The target is a DUF3630 family protein from Aeromonas, possibly just one domain of it.

Target sequence: MDEASGTLLLAHHNLDWDNFPALAAGLLDEWELELLLQDSGADRHSWQLGFEGTRIWLHFEHYSGCWLSADDEEGRATLRWLSQRYKD

Starting antibody Fv, numbered sequentially along each chain: VH: EVQLVESGGGLVQPGGSLRLSCAASGFTISDRSIHWVRQAPGKGLEWVGWIFLIVGGTDYADSVKGRFTISADTSKNTAYLQMNSLRAEDTAVYYCARIARNAAYWGQGTLVTVSS VL: DIQMTQSPSSLSASVGDRVTITCRASQDIDVMLAWYQQKPGKAPKLLIYSASNLGSGVPSRFSGSGSGTDFTLTISSLQPEDFATYYCQQRESTPWTFGQGTKVEIK

The predicted pose of the binder on its target:
Amino acid sequence: MDEASGTLLLAHHNLDWDNFPALAAGLLDEWELELLLQDSGADRHSWQLGFEGTRIWLHFEHYSGCWLSADDEEGRATLRWLSQRYKD
Amino acid sequence: EVQLVESGGGLVQPGGSLRLSCAASGFTISDRSIHWVRQAPGKGLEWVGWIFLIVGGTDYADSVKGRFTISADTSKNTAYLQMNSLRAEDTAVYYCARIARNAAYWGQGTLVTVSS
Amino acid sequence: DIQMTQSPSSLSASVGDRVTITCRASQDIDVMLAWYQQKPGKAPKLLIYSASNLGSGVPSRFSGSGSGTDFTLTISSLQPEDFATYYCQQRESTPWTFGQGTKVEIK
């Protein structure tokens, strides 16, 4: 997790716009995350996810890859905990 | 298996205090939020408060704020509800619960009766 | 605080009936709504989470719909074991308030 930006990069071989939903669905199930909102553009996805009342974002962009971020301190605390719990 | 067991209920006079325990097994309470929910006899469910150690927080319903305190002892995997300045309207069955994405786990409940 | 209002407070129905219960939030809660079933002397059981998703082990005759402020729980064909009290709960923000409940009774 990049502590300065509060983001968690997700490495995934051959990830693209078309296969991102399958990756995301797997992540939601494994990490017990709720899907709150989906927003997609031509070359991006932005999904708002819930974890026990806190909110985080799952992003995909063609050149940037796939990452998680949070808009508030509760979301950042959740990301820090998730990164430790599931870093494998 | 996930289990929650409440204890500490009983009869107490108005103005008195009581501490309820919620012993958890099958998961670690520092990893999840723990909720307290009560139900007065013949009435509906009322959310009382929660503790969520991941975000370092507690919160309470207005009806109990300032009188009730939720805490946890992670070494015992147990959450507590400290109830002070009890009133007749606090009479209820008190449940602790872990509310997960696609499931909710509740204890059996413990009765608190506030009466002269 | 977000107030949750259920309708009706009670209803009578027969086995096989389609039953609809509604829940209204005092402000927008997106899809952050759960439905519970409670039988006398028992703890509540989760039926629906995130407004429309079936909880673990819940029969498919239960369904949920809605977003924003208006939500519906539907039982497509009522069974004898479905006579119970039903509650909605918002999970948008603390306090995670419940509706006042809807009792479904045998006609």
């Amino acid at each position: 997790m990049d502590e300065a930006s509060g983001t968690l990069l997700l490495a995934h071989h051959n990830l693209d716009w078309d296969n991102f939903p399958a990756l995301a669905a797997g992540l939601l199930d494994e990490w017990e995350l709720e899907l709150l909102l989906q927003d997609s553009g031509a070359d991006r996805h932005s999904w708002q996810l819930g974890f026990e009342g806190t909110r985080i974002w799952l992003h995909f962009e063609h050149y940037s890859g796939c990452w998680l971020s949070a808009d508030d301190e509760e979301g950042r605390a959740t990301l820090r905990w998730l990164s430790q719990r599931y870093k494998d | 298996e996930v289990q929650l067991v409440e204890s500490g209920g009983g009869l107490v006079q108005p103005g008195g205090s009581l501490r309820l325990s919620c012993a958890a097994s099958g998961f670690t309470i520092s990893d999840r939020s723990i909720h307290w929910v009560r139900q007065a006899p013949g009435k509906g469910l009322e959310w009382v408060g929660w503790i969520f150690l991941i975000v370092g927080g507690t919160d309470y319903a207005d009806s109990v704020k300032g009188r009730f305190t939720i805490s946890a002892d992670t070494s015992k995997n147990t959450a507590y509800l400290q109830m002070n300045s009890l009133r007749a309207e606090d009479t209820a069955v008190y449940y602790c619960a872990r509310i997960a994405r696609n499931a909710a786990y509740w204890g059996q409940g413990t009765l608190v009766t506030v009466s002269s | 605080d977000i107030q949750m209002t259920q309708s009706p407070s009670s209803l009578s129905a027969s086995v096989g009936d389609r039953v609809t219960i509604t829940c209204r939030a005092s402000q927008d809660i997106d899809v952050m709504l759960a439905w519970y079933q409670q039988k006398p002397g028992k703890a509540p059981k989760l039926l629906i989470y995130s407004a429309s998703n079936l909880g673990s082990g819940v029969p498919s005759r239960f369904s949920g719909s809605g977003s924003g402020t208006d939500f519906t729980l539907t039982i497509s064909s009522l069974q004898p074991e479905d006579f119970a009290t039903y509650y909605c709960q918002q999970r948008e923000s603390t306090p995670w308030t419940f509706g006042q409940g809807t009792k479904v009774e045998i006609k």

Every structure and binding outcome here is a computed prediction, not a measurement.

The first round puts glutamate in place of VL Met32, and the variant is predicted to bind more loosely. Methionine in this CDR-L1 position rests against the target's Leu36. The variant cannot be placed reliably, but a charged group may suit that greasy contact less well in this setting.

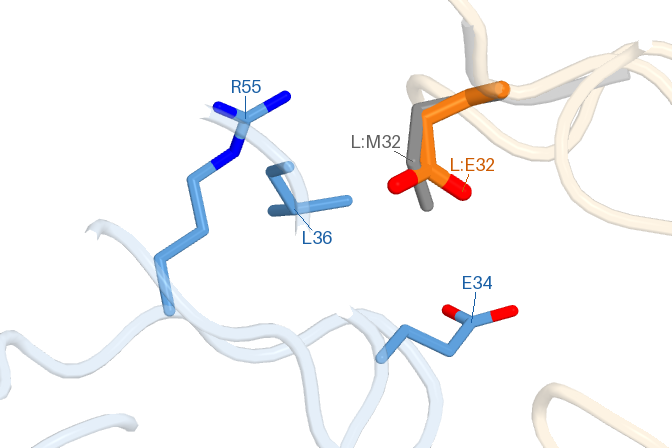
Glutamate at VL 32, laid onto the baseline pose near target Leu36 and Arg55, with the old side chain gray, the new orange and the target blue. In every panel, a dashed line is a polar contact in that particular model; a bond that most other predictions lack is treated as absent in the text.

With tyrosine in place of VL Arg91, in CDR-L3, predicted affinity falls. Arginine only grazes the target's Glu34 and the new pose is uncertain, so the contacts leave this loss unexplained.

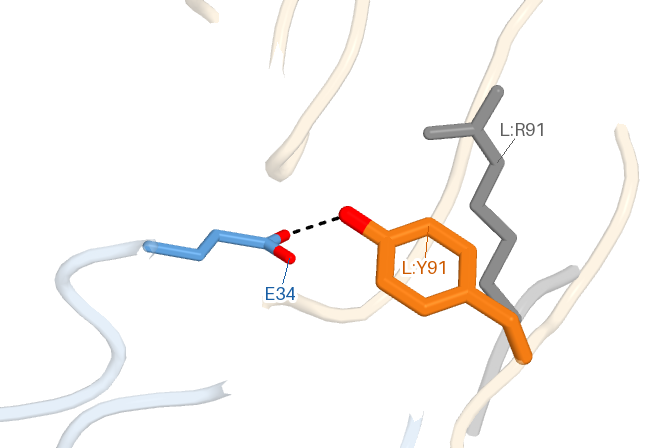
Tyrosine replacing VL Arg91, beside target Glu34.

Next come asparagine in place of VH Asp31, methionine for VH Ile54, phenylalanine for VL Ser50 and leucine for VL Glu92. Together they lower modelled binding. In the baseline, Asp31 and Ile54 lean on the target's Trp81, Ser50 hydrogen-bonds to its Glu34, and Glu92 pairs with its Arg55. Neither new VL side chain can supply those polar interactions, though the blame cannot be divided.

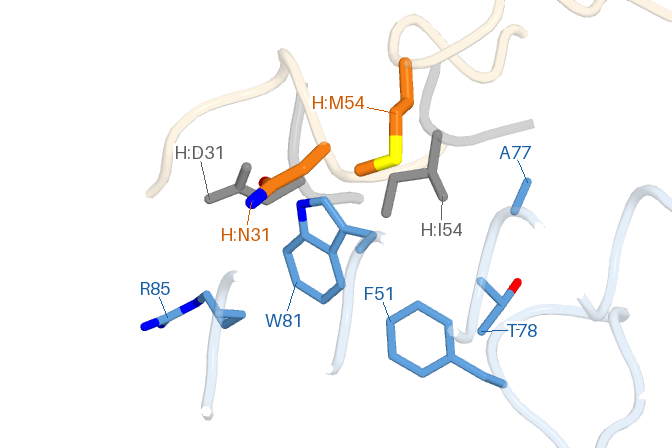
Methionine at VH 54 and asparagine at VH 31, laid onto the baseline pose near target Phe51, Trp81 and Arg85.

After leucine in place of VH Phe52, serine for VL Asp30 and proline for VL Glu92, binding is predicted to weaken. The edits remove a ring that lies against the target's Phe51 and Glu52, along with the carboxylates paired with its Arg55. Either loss could matter.

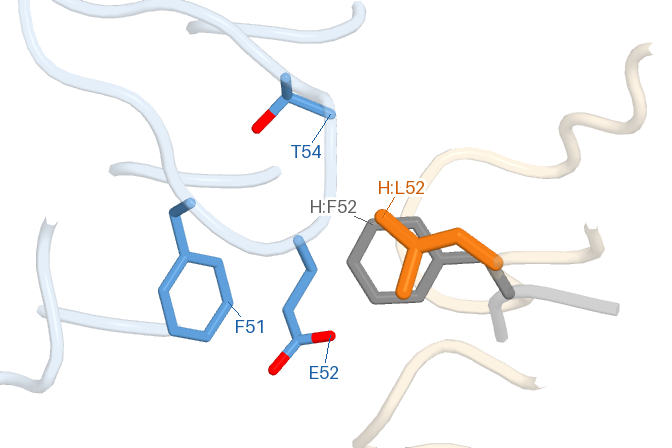
Leucine replacing VH Phe52, near target Phe51 and Glu52.

Following histidine in place of VH Ala100, the modelled complex is more stable. Alanine makes no lasting contact from this CDR-H3 position, whereas histidine reaches the target's loop residues Glu32 and Glu52, pressing against them and forming hydrogen bonds. A polar ring seems well suited to this acidic patch, and the edit joins the baseline.

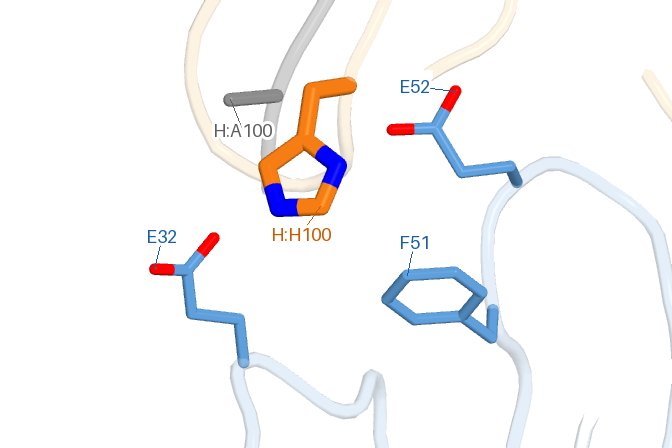
Histidine replacing VH Ala100, beside target Glu32, Phe51 and Glu52.

Grafting glutamate in place of VH Arg32 greatly loosens the predicted grip. This CDR-H1 arginine forms salt bridges with the same target glutamates, so reversing its charge probably turns attraction into repulsion.

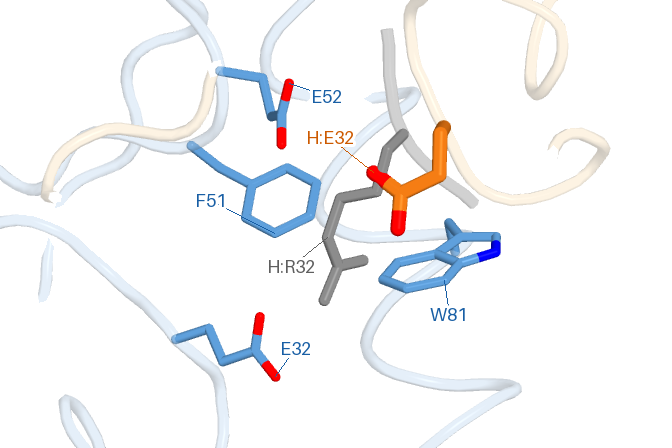
Glutamate at VH 32, laid onto the baseline pose near target Glu32 and Glu52.

The sequence with asparagine in place of VH Ser33, valine for VH His100 and arginine for VL Trp96 is expected to bind far more loosely. All three original residues touch the target's Glu52. Valine cannot make histidine's hydrogen bonds, a plausible cost, but no dependable pose emerges to separate the effects.

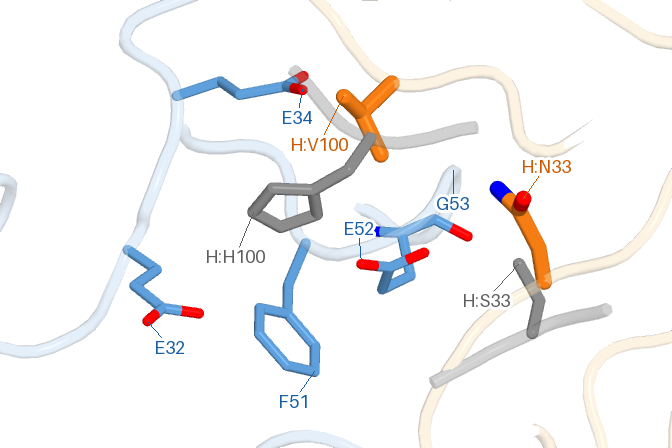
Valine at VH 100 and asparagine at VH 33, near target Glu32 and Glu52.

The next round combines glycine in place of VH Ser33 with threonine for VL Asp30, glutamate for VL Met32 and glutamine for VL Glu92. Predicted affinity rises, and all four enter the baseline. Glycine keeps the backbone hydrogen bond to the target's Glu52. VL positions 30 and 92 give up their salt bridges to the target's Arg55, but VL Glu32 forms one while still touching Leu36, and VL Gln92 hydrogen-bonds to Arg55 through its backbone.

That same glutamate hurt on its own in the first round. Perhaps it pays off only once the neighboring acids stop competing for Arg55, although the baseline has also gained VH His100 since then.

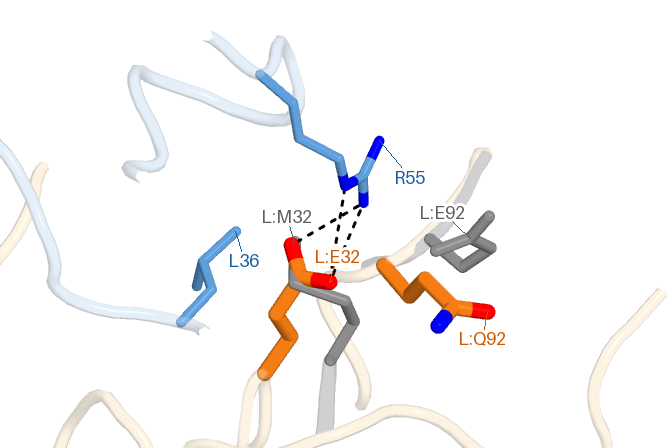
Glutamate at VL 32 and glutamine at VL 92, beside target Leu36 and Arg55.

Here leucine in place of VH Phe52, phenylalanine for VH Val55 and methionine for VL Glu32 sharply lower computed binding. The new salt bridge to the target's Arg55 is no longer possible. CDR-H2 also loses its ring against target Phe51 and gains bulk where valine meets target Glu74, which may crowd the helix there.

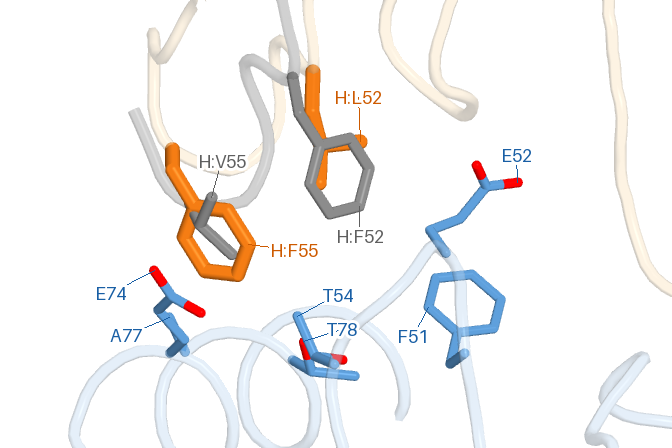
Phenylalanine at VH 55 and leucine at VH 52, near target Phe51, Glu52 and Glu74.

With histidine in place of VH Ile99, predicted binding is about the same. Both side chains merely brush the target's Glu52. VH Arg101 picks up a hydrogen bond to the backbone of target Leu28, without evident benefit, and the baseline keeps isoleucine.

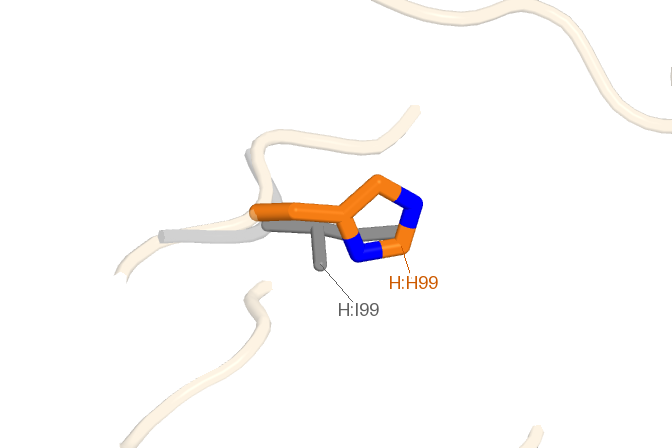
Histidine replacing VH Ile99, with no target residue close enough to draw.

Following tyrosine in place of VH Arg32, histidine for VH Trp50, isoleucine for VL Val31 and arginine for VL Ser50, the modelled complex is much less stable. The VL edits disturb contacts with the target's Leu36 and Glu34, while Trp50 hardly reaches the target. Given the earlier charge reversal, losing Arg32's salt bridges is a likely contributor.

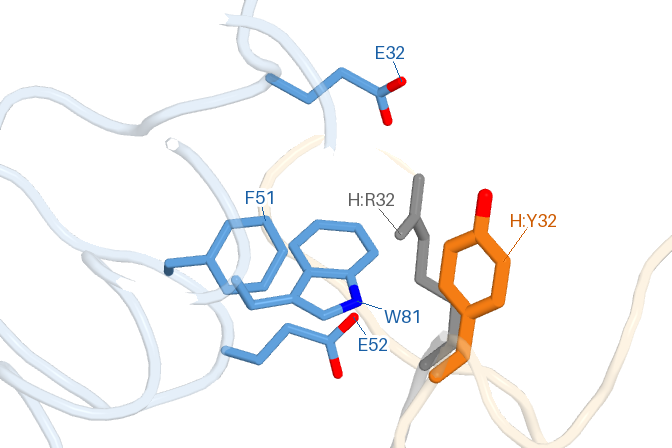
Tyrosine at VH 32, laid onto the baseline pose near target Glu32 and Glu52.

Grafting tyrosine in place of VH Arg32, leucine for VH Phe52, lysine for VH Ile54 and lysine for VL Thr30 loosens the predicted grip considerably. Thr30 has no stable contact to lose. The other edits remove the arginine's charge, shrink the side chain against target Phe51, and put a charge where isoleucine meets target Phe51 and Trp81. Any of these could be costly.

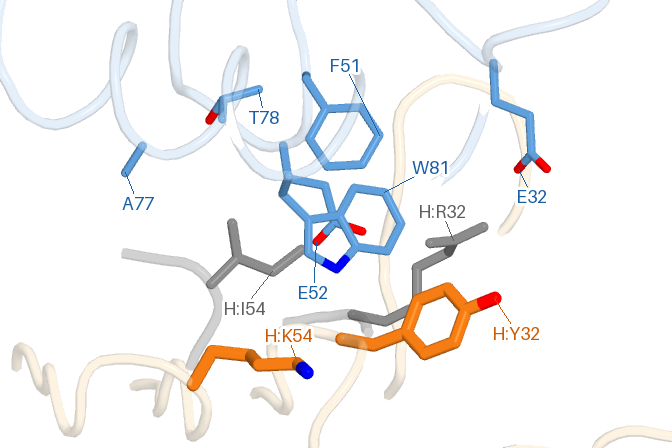
Lysine at VH 54 and tyrosine at VH 32, laid onto the baseline pose near target Glu32, Phe51 and Trp81.

The sequence carrying phenylalanine in place of VH Ile54, tyrosine for VH Val55 and valine for VL Glu32 is predicted to bind much more loosely. Large rings may not fit where the branched side chains meet the target's Trp81 and Glu74, and valine cannot pair with its Arg55. With the pose unresolved, both explanations remain guesses.

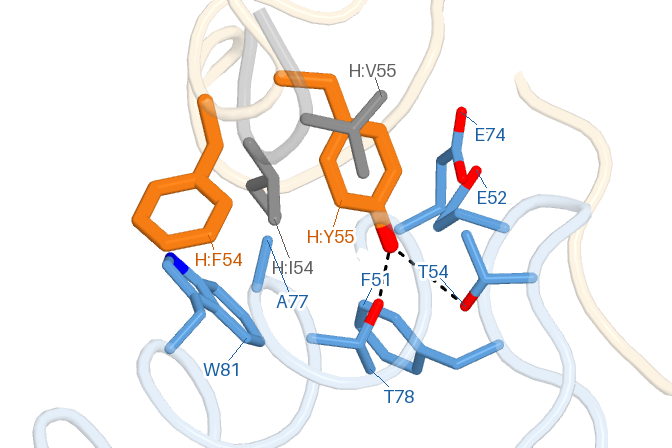
Tyrosine at VH 55 and phenylalanine at VH 54, near target Phe51, Glu74 and Trp81.

Now histidine in place of VH Ile99 joins glutamine for VL Arg91 and lysine for VL Trp96. Predicted affinity increases, and all three are carried forward. Where tryptophan rested on the target's Glu52, lysine hydrogen-bonds to that residue's backbone. Glutamine only skims target Gly53, but removes a positive charge near target Arg55.

VH Arg101 again gains its bond to target Leu28, while VH Arg32 loses its salt bridge to target Glu52 and VH His100 loses some contact with target Glu32. Since His99 alone made little difference, the gain probably involves the VL edits.

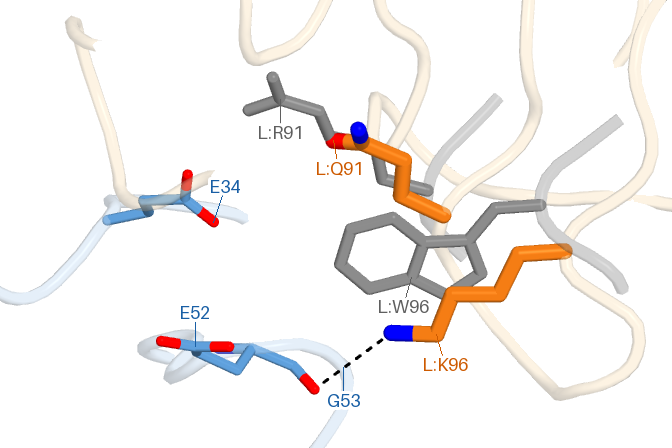
Lysine at VL 96 and glutamine at VL 91, near target Glu34, Glu52 and Gly53.

Here tryptophan in place of VH Asp31, asparagine for VH Arg101 and histidine for VL Lys96 lower modelled binding steeply. In the baseline, Arg101 pairs with the target's Asp29 and hydrogen-bonds to the backbone of Leu28 and Leu33, a network that short, neutral asparagine is unlikely to reproduce. Asp31's salt bridge to target Arg85 and Lys96's hydrogen bond are also at stake.

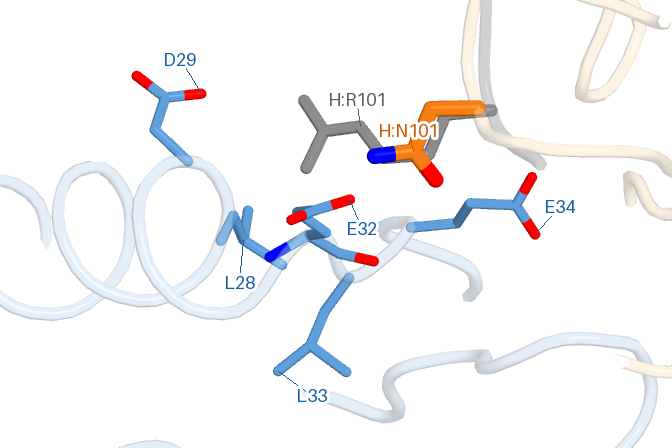
Asparagine at VH 101, laid onto the baseline pose near target Leu28, Asp29 and Leu33.

After serine in place of VH Phe52, arginine for VL Glu32 and asparagine for VL Gln92, predicted binding is greatly reduced. Serine loses touch with the target's Phe51 and Glu52. Arginine hydrogen-bonds to the backbone of target Gly53 and Thr54, but sets its positive charge beside Arg55. Asparagine still hydrogen-bonds to Arg55, while VL Lys96 loses its bond to target Glu52. Lost packing and repulsion plausibly outweigh the new contacts, which include VL Ser50 bonding to target Glu34.

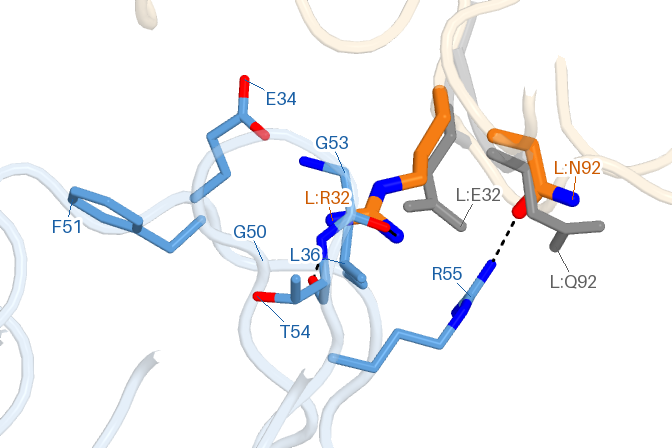
Arginine at VL 32 and asparagine at VL 92, near target Leu36, Gly53, Thr54 and Arg55.

The best design overall is predicted to bind far better than the start, with a confidently modelled interface. It carries VH Gly33, His99 and His100, and VL Thr30, Glu32, Gln91, Gln92 and Lys96.

Its sequence: VH: EVQLVESGGGLVQPGGSLRLSCAASGFTISDRGIHWVRQAPGKGLEWVGWIFLIVGGTDYADSVKGRFTISADTSKNTAYLQMNSLRAEDTAVYYCARHHRNAAYWGQGTLVTVSS VL: DIQMTQSPSSLSASVGDRVTITCRASQDITVELAWYQQKPGKAPKLLIYSASNLGSGVPSRFSGSGSGTDFTLTISSLQPEDFATYYCQQQQSTPKTFGQGTKVEIK

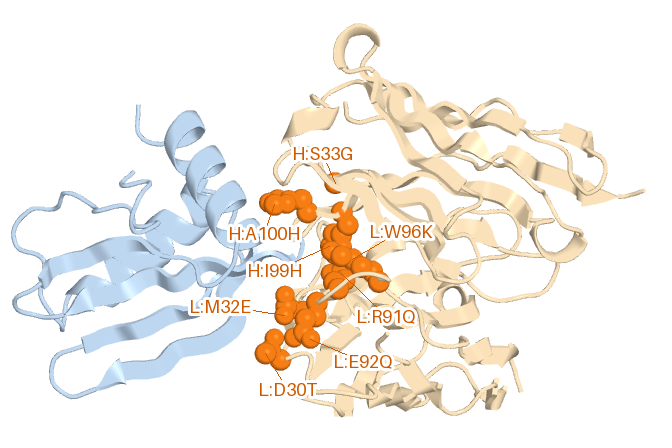
The final complex, with the target pale blue, the binder pale orange and the changed side chains as orange spheres.

For this target, the predictions favor positive charges and hydrogen-bond donors facing its acidic patch: arginine at VH 32 for Glu32, arginine at VH 101 for Asp29 and the nearby backbone, and histidine at VH 100 for Glu32 and Glu52. The backbone of VH Gly33 and lysine at VL 96 also engage the target's Glu52.

Around the target's Phe51, Trp81 and Glu74, they favor keeping an aromatic ring at VH 52 and branched hydrophobic residues at VH 54 and 55, with VH Asp31 reaching Arg85. At the target's Leu36 and Arg55, they favor VL Val31 and glutamate at VL 32, flanked by neutral residues at VL 30 and 92.

The clearest thing to avoid is an acid at VH 32. Shortening VH Arg101, shrinking VH Phe52, enlarging VH 54 or 55, and crowding like charges around the target's Arg55 also look unfavorable, though those lessons rest largely on edits tested in groups.